Design review of a minibinder against a Citroniella saccharovorans protein

The target is the phospho-sugar glycosidase domain-containing protein from Citroniella saccharovorans, possibly a single domain of it.

Target sequence: MKFWKKRGIETVAFSPGDSTEEVMNEYVTLECHRGRSPLYSIIDLIEDAGVDSCYVGDSPIGEKTIYQVKEYSFNKIIPLYVDVLDEEAFELVCGIHNNCKDEAENVVRFDKKIEGINIVDRYLVSRPKGSLTIDNHRYGRFMGEVQITKKDLALDRRVTVIGRVREEDLELVDKIHGRTGFELIENN

Starting binder sequence: RFTIHLLFRNASPETLRAAFDNAEALAAEKKATAVPDKPGEYRAPDGDVVRIDRDGNSARIVFRRN

Every structure and every effect on binding described here is a prediction made by computation, not a measurement.

The first variant makes the mutation K30->F in the binder's first helix, where the lysine packs against target F74. Predicted binding is much weaker, and the starting design remains the incumbent, the best design so far. The phenylalanine still meets F74, but binder I4 loses target I46 and binder L7 stops packing on target V56. Pairing the rings may shift the binder enough to loosen its first strand.

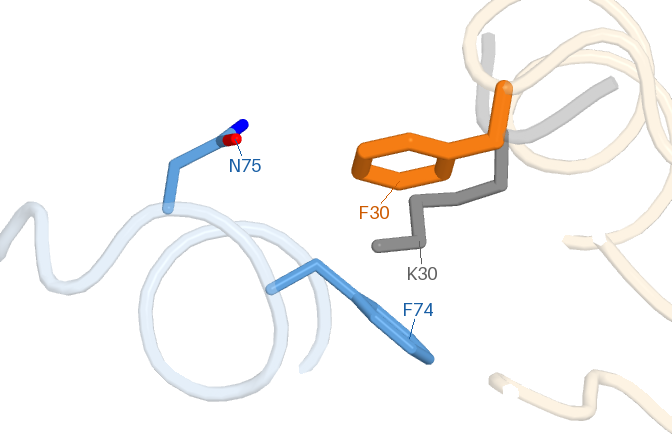
Binder mutation K30->F with target F74 and N75, showing the old side chain in gray, the new one in orange and target residues in blue. Throughout, dashed lines are the polar contacts of just the one model drawn; only those that persist from model to model count as bonds in the text.

Binder F63, on the fourth strand, rests against V69, K70, S73 and F74 of a target helix. With F63->S, the design is predicted to bind far more weakly and is dropped. No reliable bound arrangement emerges, so new contacts cannot be described. A small polar serine probably leaves bare the surface that the ring covered.

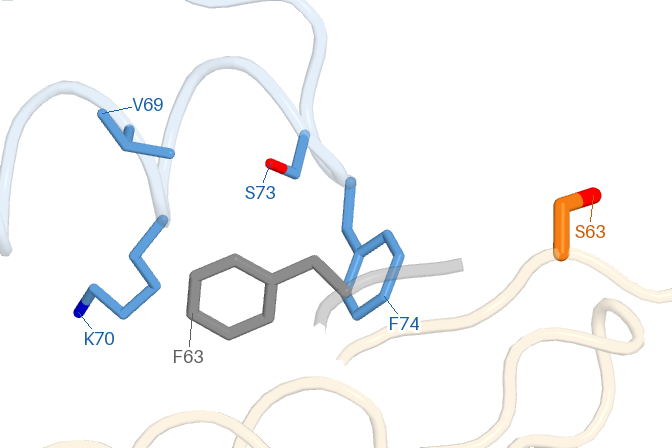
F63->S, overlaid on the earlier design's pose, with target V69, K70, S73 and F74.

L6->V shortens a side chain on the binder's first strand that packs against target V56 and V69. This mutation is predicted to diminish binding sharply and is not kept. Valine touches target I61 but neither of the original partners. Although still hydrophobic, it branches closer to the backbone and apparently lacks leucine's reach.

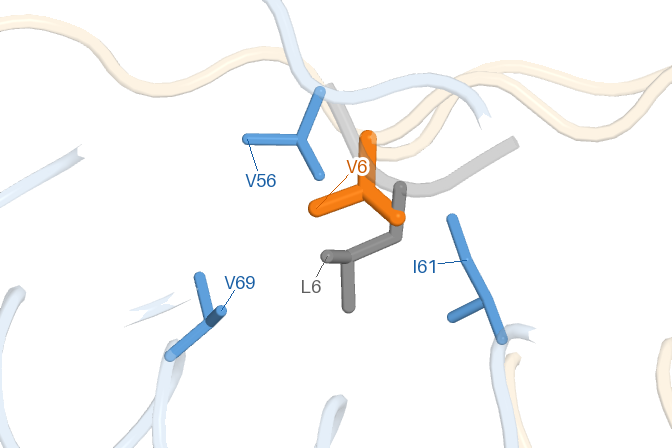
L6->V with target V56, I61 and V69.

R9->Y alters a binder loop residue that only grazes target D58. Predicted binding is essentially unchanged, so the incumbent stays. The tyrosine finds no lasting partner, while binder L6 picks up target I66. The arginine's positive charge seems to contribute little here, despite the nearby aspartate.

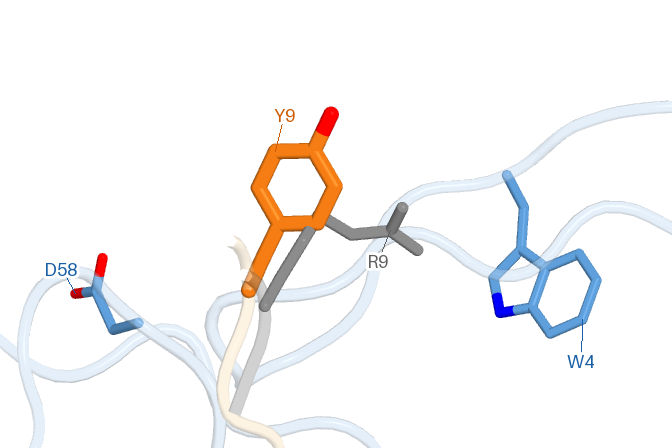
R9->Y with target W4 and D58.

Binder T3 forms backbone hydrogen bonds with target D52 and C54, pairing the first strand with a target strand. The T3->N variant is a poorer predicted binder and is set aside. Asparagine keeps those bonds and adds packing and a hydrogen bond with target S53, but binder I4 loses target I46. Threonine favors a strand conformation more than asparagine does, which may matter more than the added bond.

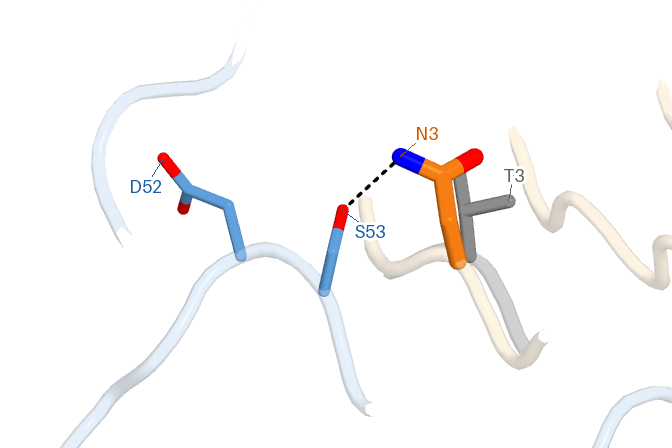
T3->N with target D52 and S53.

On the binder's third strand, D48->H replaces an aspartate that lies against target F74. The variant is predicted to bind much more tightly and becomes the incumbent. Histidine also packs on F74, and a largely neutral ring plausibly suits that aromatic neighbor better than a carboxylate, which is costly to shield from water. Binder V50 gives up F74, but binder F2 gains target K76, binder L6 gains target I66, and binder K30 forms a hydrogen bond with target N75.

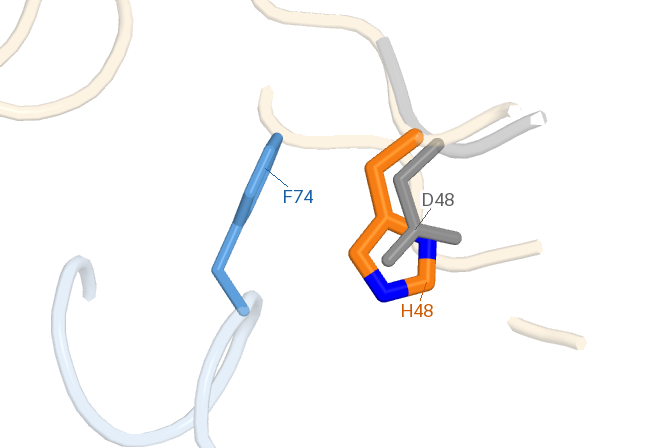
D48->H with target F74.

With H48 in place, N10->L changes a binder loop residue that has no persistent contact with the target. Predicted binding is far weaker, and asparagine is retained. Leucine finds no partner either, and binder I4 loses target I46. The contacts do little to explain so large an effect, though asparagine can adopt turn conformations that suit leucine poorly.

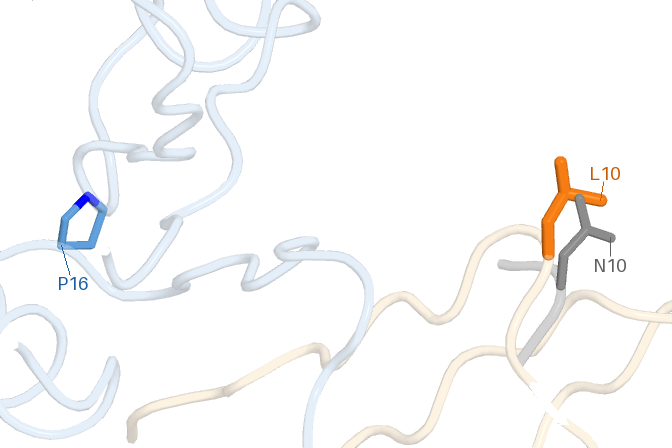
N10->L with target P16.

N22, in the binder's first helix, packs against target I66 and K70. The mutation N22->V is predicted to diminish binding greatly, leaving the incumbent in place. Valine keeps both partners, and binder E29 even gains a salt bridge with target K70, so the contacts do not account for the loss. One possibility is that valine's branching near the backbone sits badly in this helix.

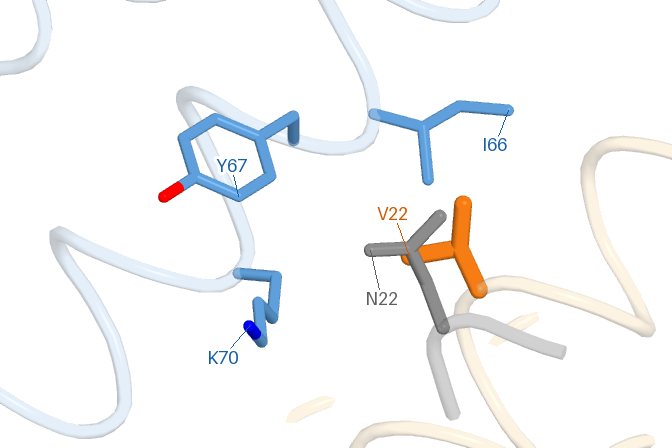
N22->V with target I66, Y67 and K70.

F63->I returns to the binder ring that covers target V69, K70, S73 and F74. The result is a much poorer predicted binder, which is discarded. Isoleucine holds only F74, and binder F2 moves from target Y72, S73 and K76 toward L45, V51 and D52. Taken with the serine variant, this suggests that the site needs the breadth of a ring and that hydrophobicity alone is insufficient.

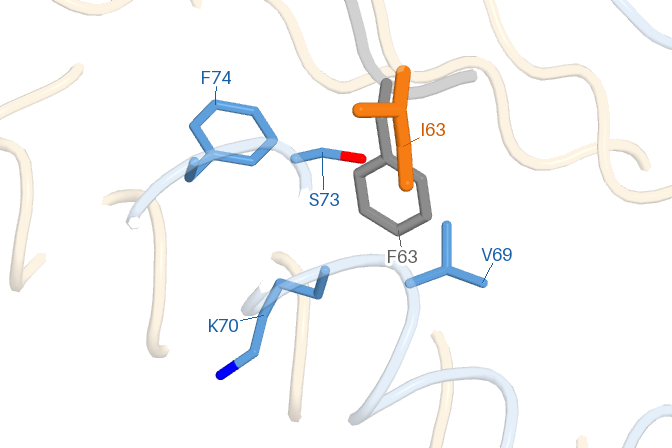
F63->I with target V69, K70, S73 and F74.

Binder L7 packs on target Y55 and V56 and makes a backbone hydrogen bond with V56. After L7->F, predicted binding is weaker, so leucine stays. Phenylalanine preserves the backbone bond and the Y55 contact but no longer packs on V56. The rigid ring probably fits less closely along the target strand.

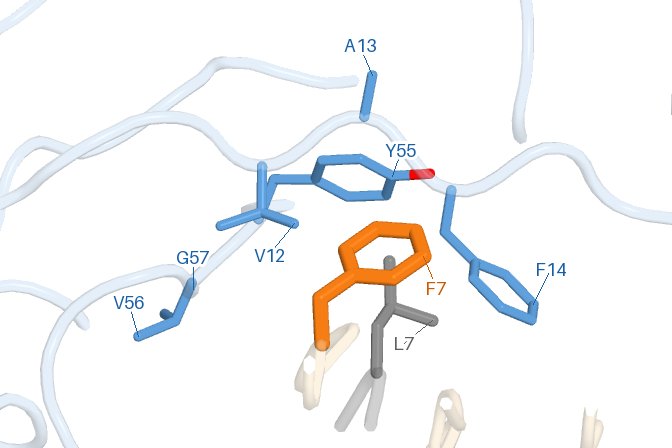
L7->F with target V12, A13, F14, Y55, V56 and G57.

A18->L enlarges a residue of the binder's first helix that touches target E63. This variant is predicted to bind more weakly and is not carried forward. Leucine touches the same glutamate and gains nothing else. Extra hydrophobic bulk beside a charged side chain may simply crowd it or hinder its hydration.

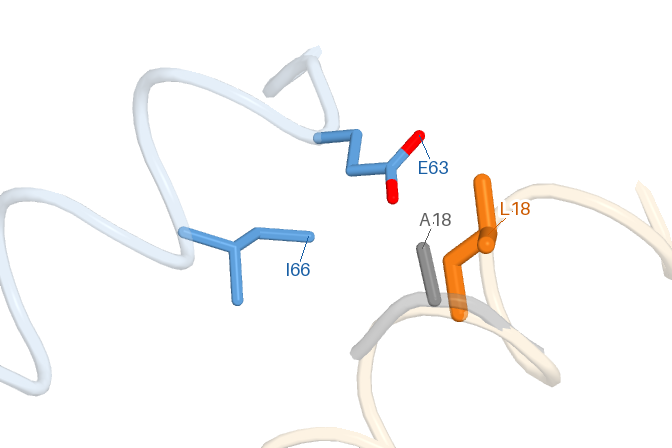
A18->L with target E63 and I66.

Earlier in that helix, binder T15 only brushes target I61 and I66. T15->I is predicted to boost binding, and the new incumbent carries both I15 and H48. Isoleucine packs against target G62, where the absence of a side chain likely lets a larger nonpolar group settle near the backbone. Binder E29 gains a hydrogen bond with target N75. The improvement comes despite binder L6 losing target I66, binder F63 losing target F74, and binder R65 losing its hydrogen bond to the backbone of target S73.

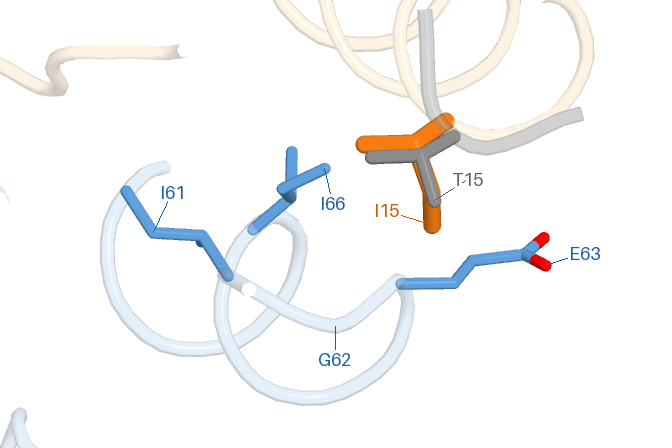
T15->I with target I61, G62, E63 and I66.

F8->Y adds a hydroxyl to the first-strand binder ring that packs against target I61 and I66. Predicted binding is much weaker, and the mutation is rejected. Tyrosine retains only I61. Binder F63 and R65 recover their earlier contacts, but the I15 and E29 contacts just gained disappear. There is probably little room for a polar tip in this hydrophobic patch.

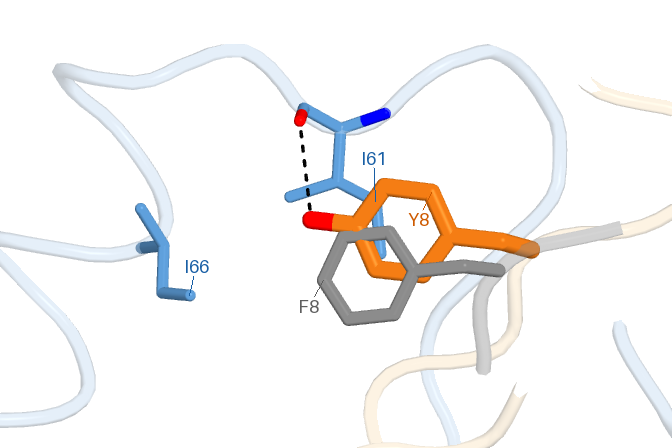
F8->Y with target I61 and I66.

In the incumbent, binder L6 touches target V56, I61 and V69. L6->Y gives a far poorer predicted binder and goes no further. Tyrosine keeps these partners, packs on target I66 and donates a hydrogen bond to its backbone, while binder F63 regains target F74. However, binder F2 loses target Y72 and K76, and binder I4 loses target I46. The large ring may gain its local contacts by prying the rest of the strand away.

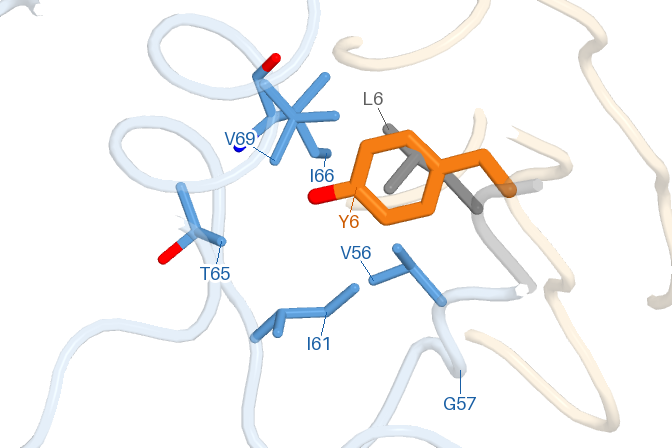
L6->Y with target V56, G57, I61, T65, I66 and V69.

F8->P puts proline in place of the binder ring lying on target I61 and I66. The variant is predicted to bind far more weakly, and the incumbent stands. Its position on the target cannot be modelled with confidence. Proline removes the aromatic surface and constrains the backbone, either of which could unsettle this end of the strand.

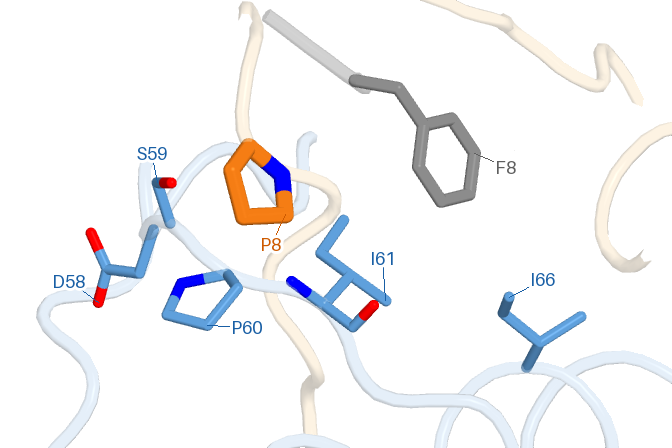
F8->P, overlaid on the earlier design's pose, with target D58, S59, P60, I61 and I66.

Binder H5 packs on target Y55 and forms backbone hydrogen bonds with target C54 and V56. H5->F leaves predicted binding about the same and is not adopted. Phenylalanine keeps these interactions and adds target S53, while binder F2 trades target Y72, S73 and K76 for V51, D52 and S53. Either ring seems adequate as long as the strand pairing survives.

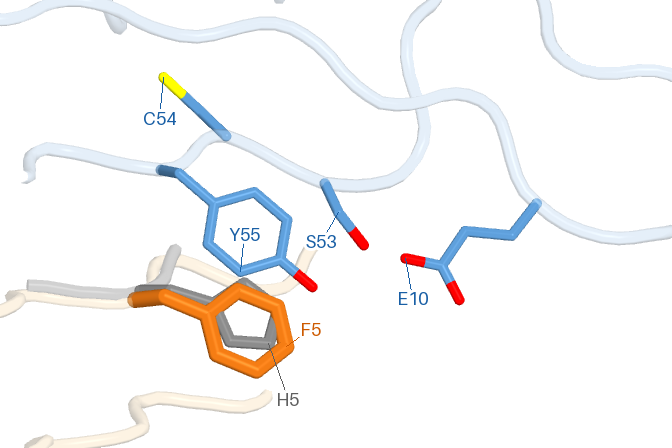
H5->F with target E10, S53, C54 and Y55.

L6->I changes the shape, but not the size, of the binder side chain against target V56, I61 and V69. Predicted binding is much weaker, so leucine is kept. Isoleucine holds I61 and V69 but loses V56, as valine did, and a new salt bridge between binder R9 and target D58 does not compensate. With valine and tyrosine also disfavored, the pocket appears to select for leucine's particular shape.

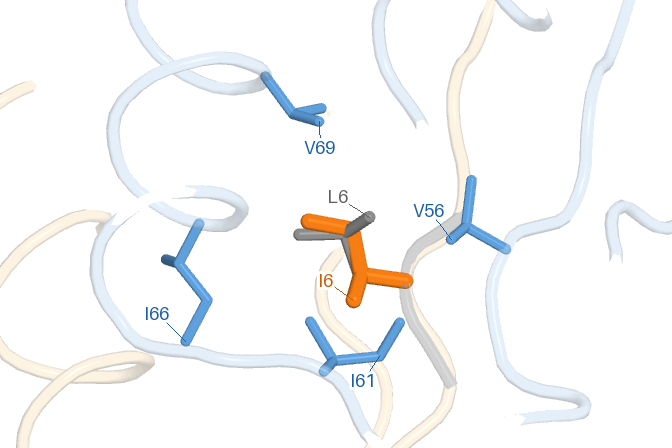
L6->I with target V56, I61, I66 and V69.

Near the binder's N-terminus, F2 packs against target I46, Y72, S73 and K76. F2->H makes no appreciable difference to predicted binding, and the incumbent is retained. Histidine keeps I46 and S73 and forms hydrogen bonds with the serine's side chain and backbone, while binder I4 takes up target Y72. These interactions plausibly offset the lost packing.

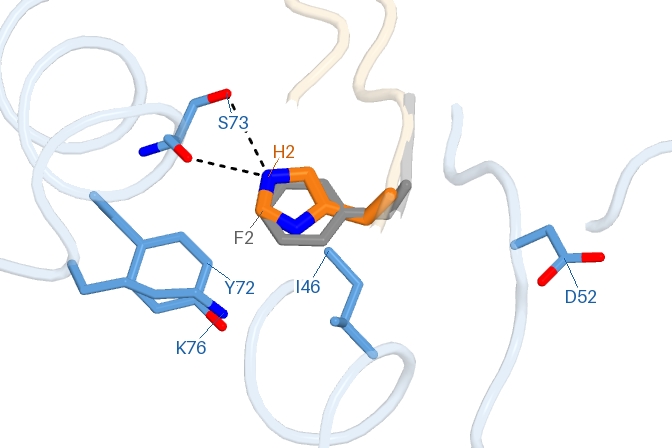
F2->H with target I46, D52, Y72, S73 and K76.

The best design overall carries D48->H and T15->I. It is predicted to bind much more tightly than the starting design, and its interface is modelled with confidence.

Final binder sequence: RFTIHLLFRNASPEILRAAFDNAEALAAEKKATAVPDKPGEYRAPDGHVVRIDRDGNSARIVFRRN

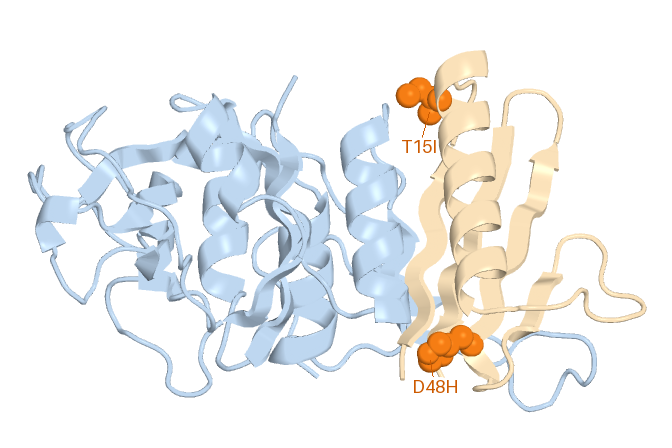
The final complex, with the target in pale blue, the binder in pale orange and the side chains that differ from the start as orange spheres.

The predictions favor a binder whose first strand pairs with the target, through backbone hydrogen bonds from binder T3, H5 and L7 to target D52, C54 and V56. Hydrophobic side chains along this strand need to fit closely: binder I4 against target I42, I46 and V69, leucine at binder position 6 against target V56, I61 and V69, and phenylalanine at position 8 against target I61 and I66. Threonine is preferred at binder position 3 and leucine at 7. Positions 2 and 5 accept either histidine or phenylalanine, and position 9 tolerates tyrosine.

Along the target helix, the predictions favor a broad ring at binder position 63 over target V69, K70 and S73, histidine rather than aspartate at position 48 beside target F74, and isoleucine at position 15 against target G62. They argue against reshaping binder L6, adding a hydroxyl or a proline at F8, shrinking F63, or making N10, A18, N22 or K30 more hydrophobic in the ways tried. An added hydrogen bond or salt bridge does not by itself improve predicted binding, particularly when it comes at the expense of packing along the first strand.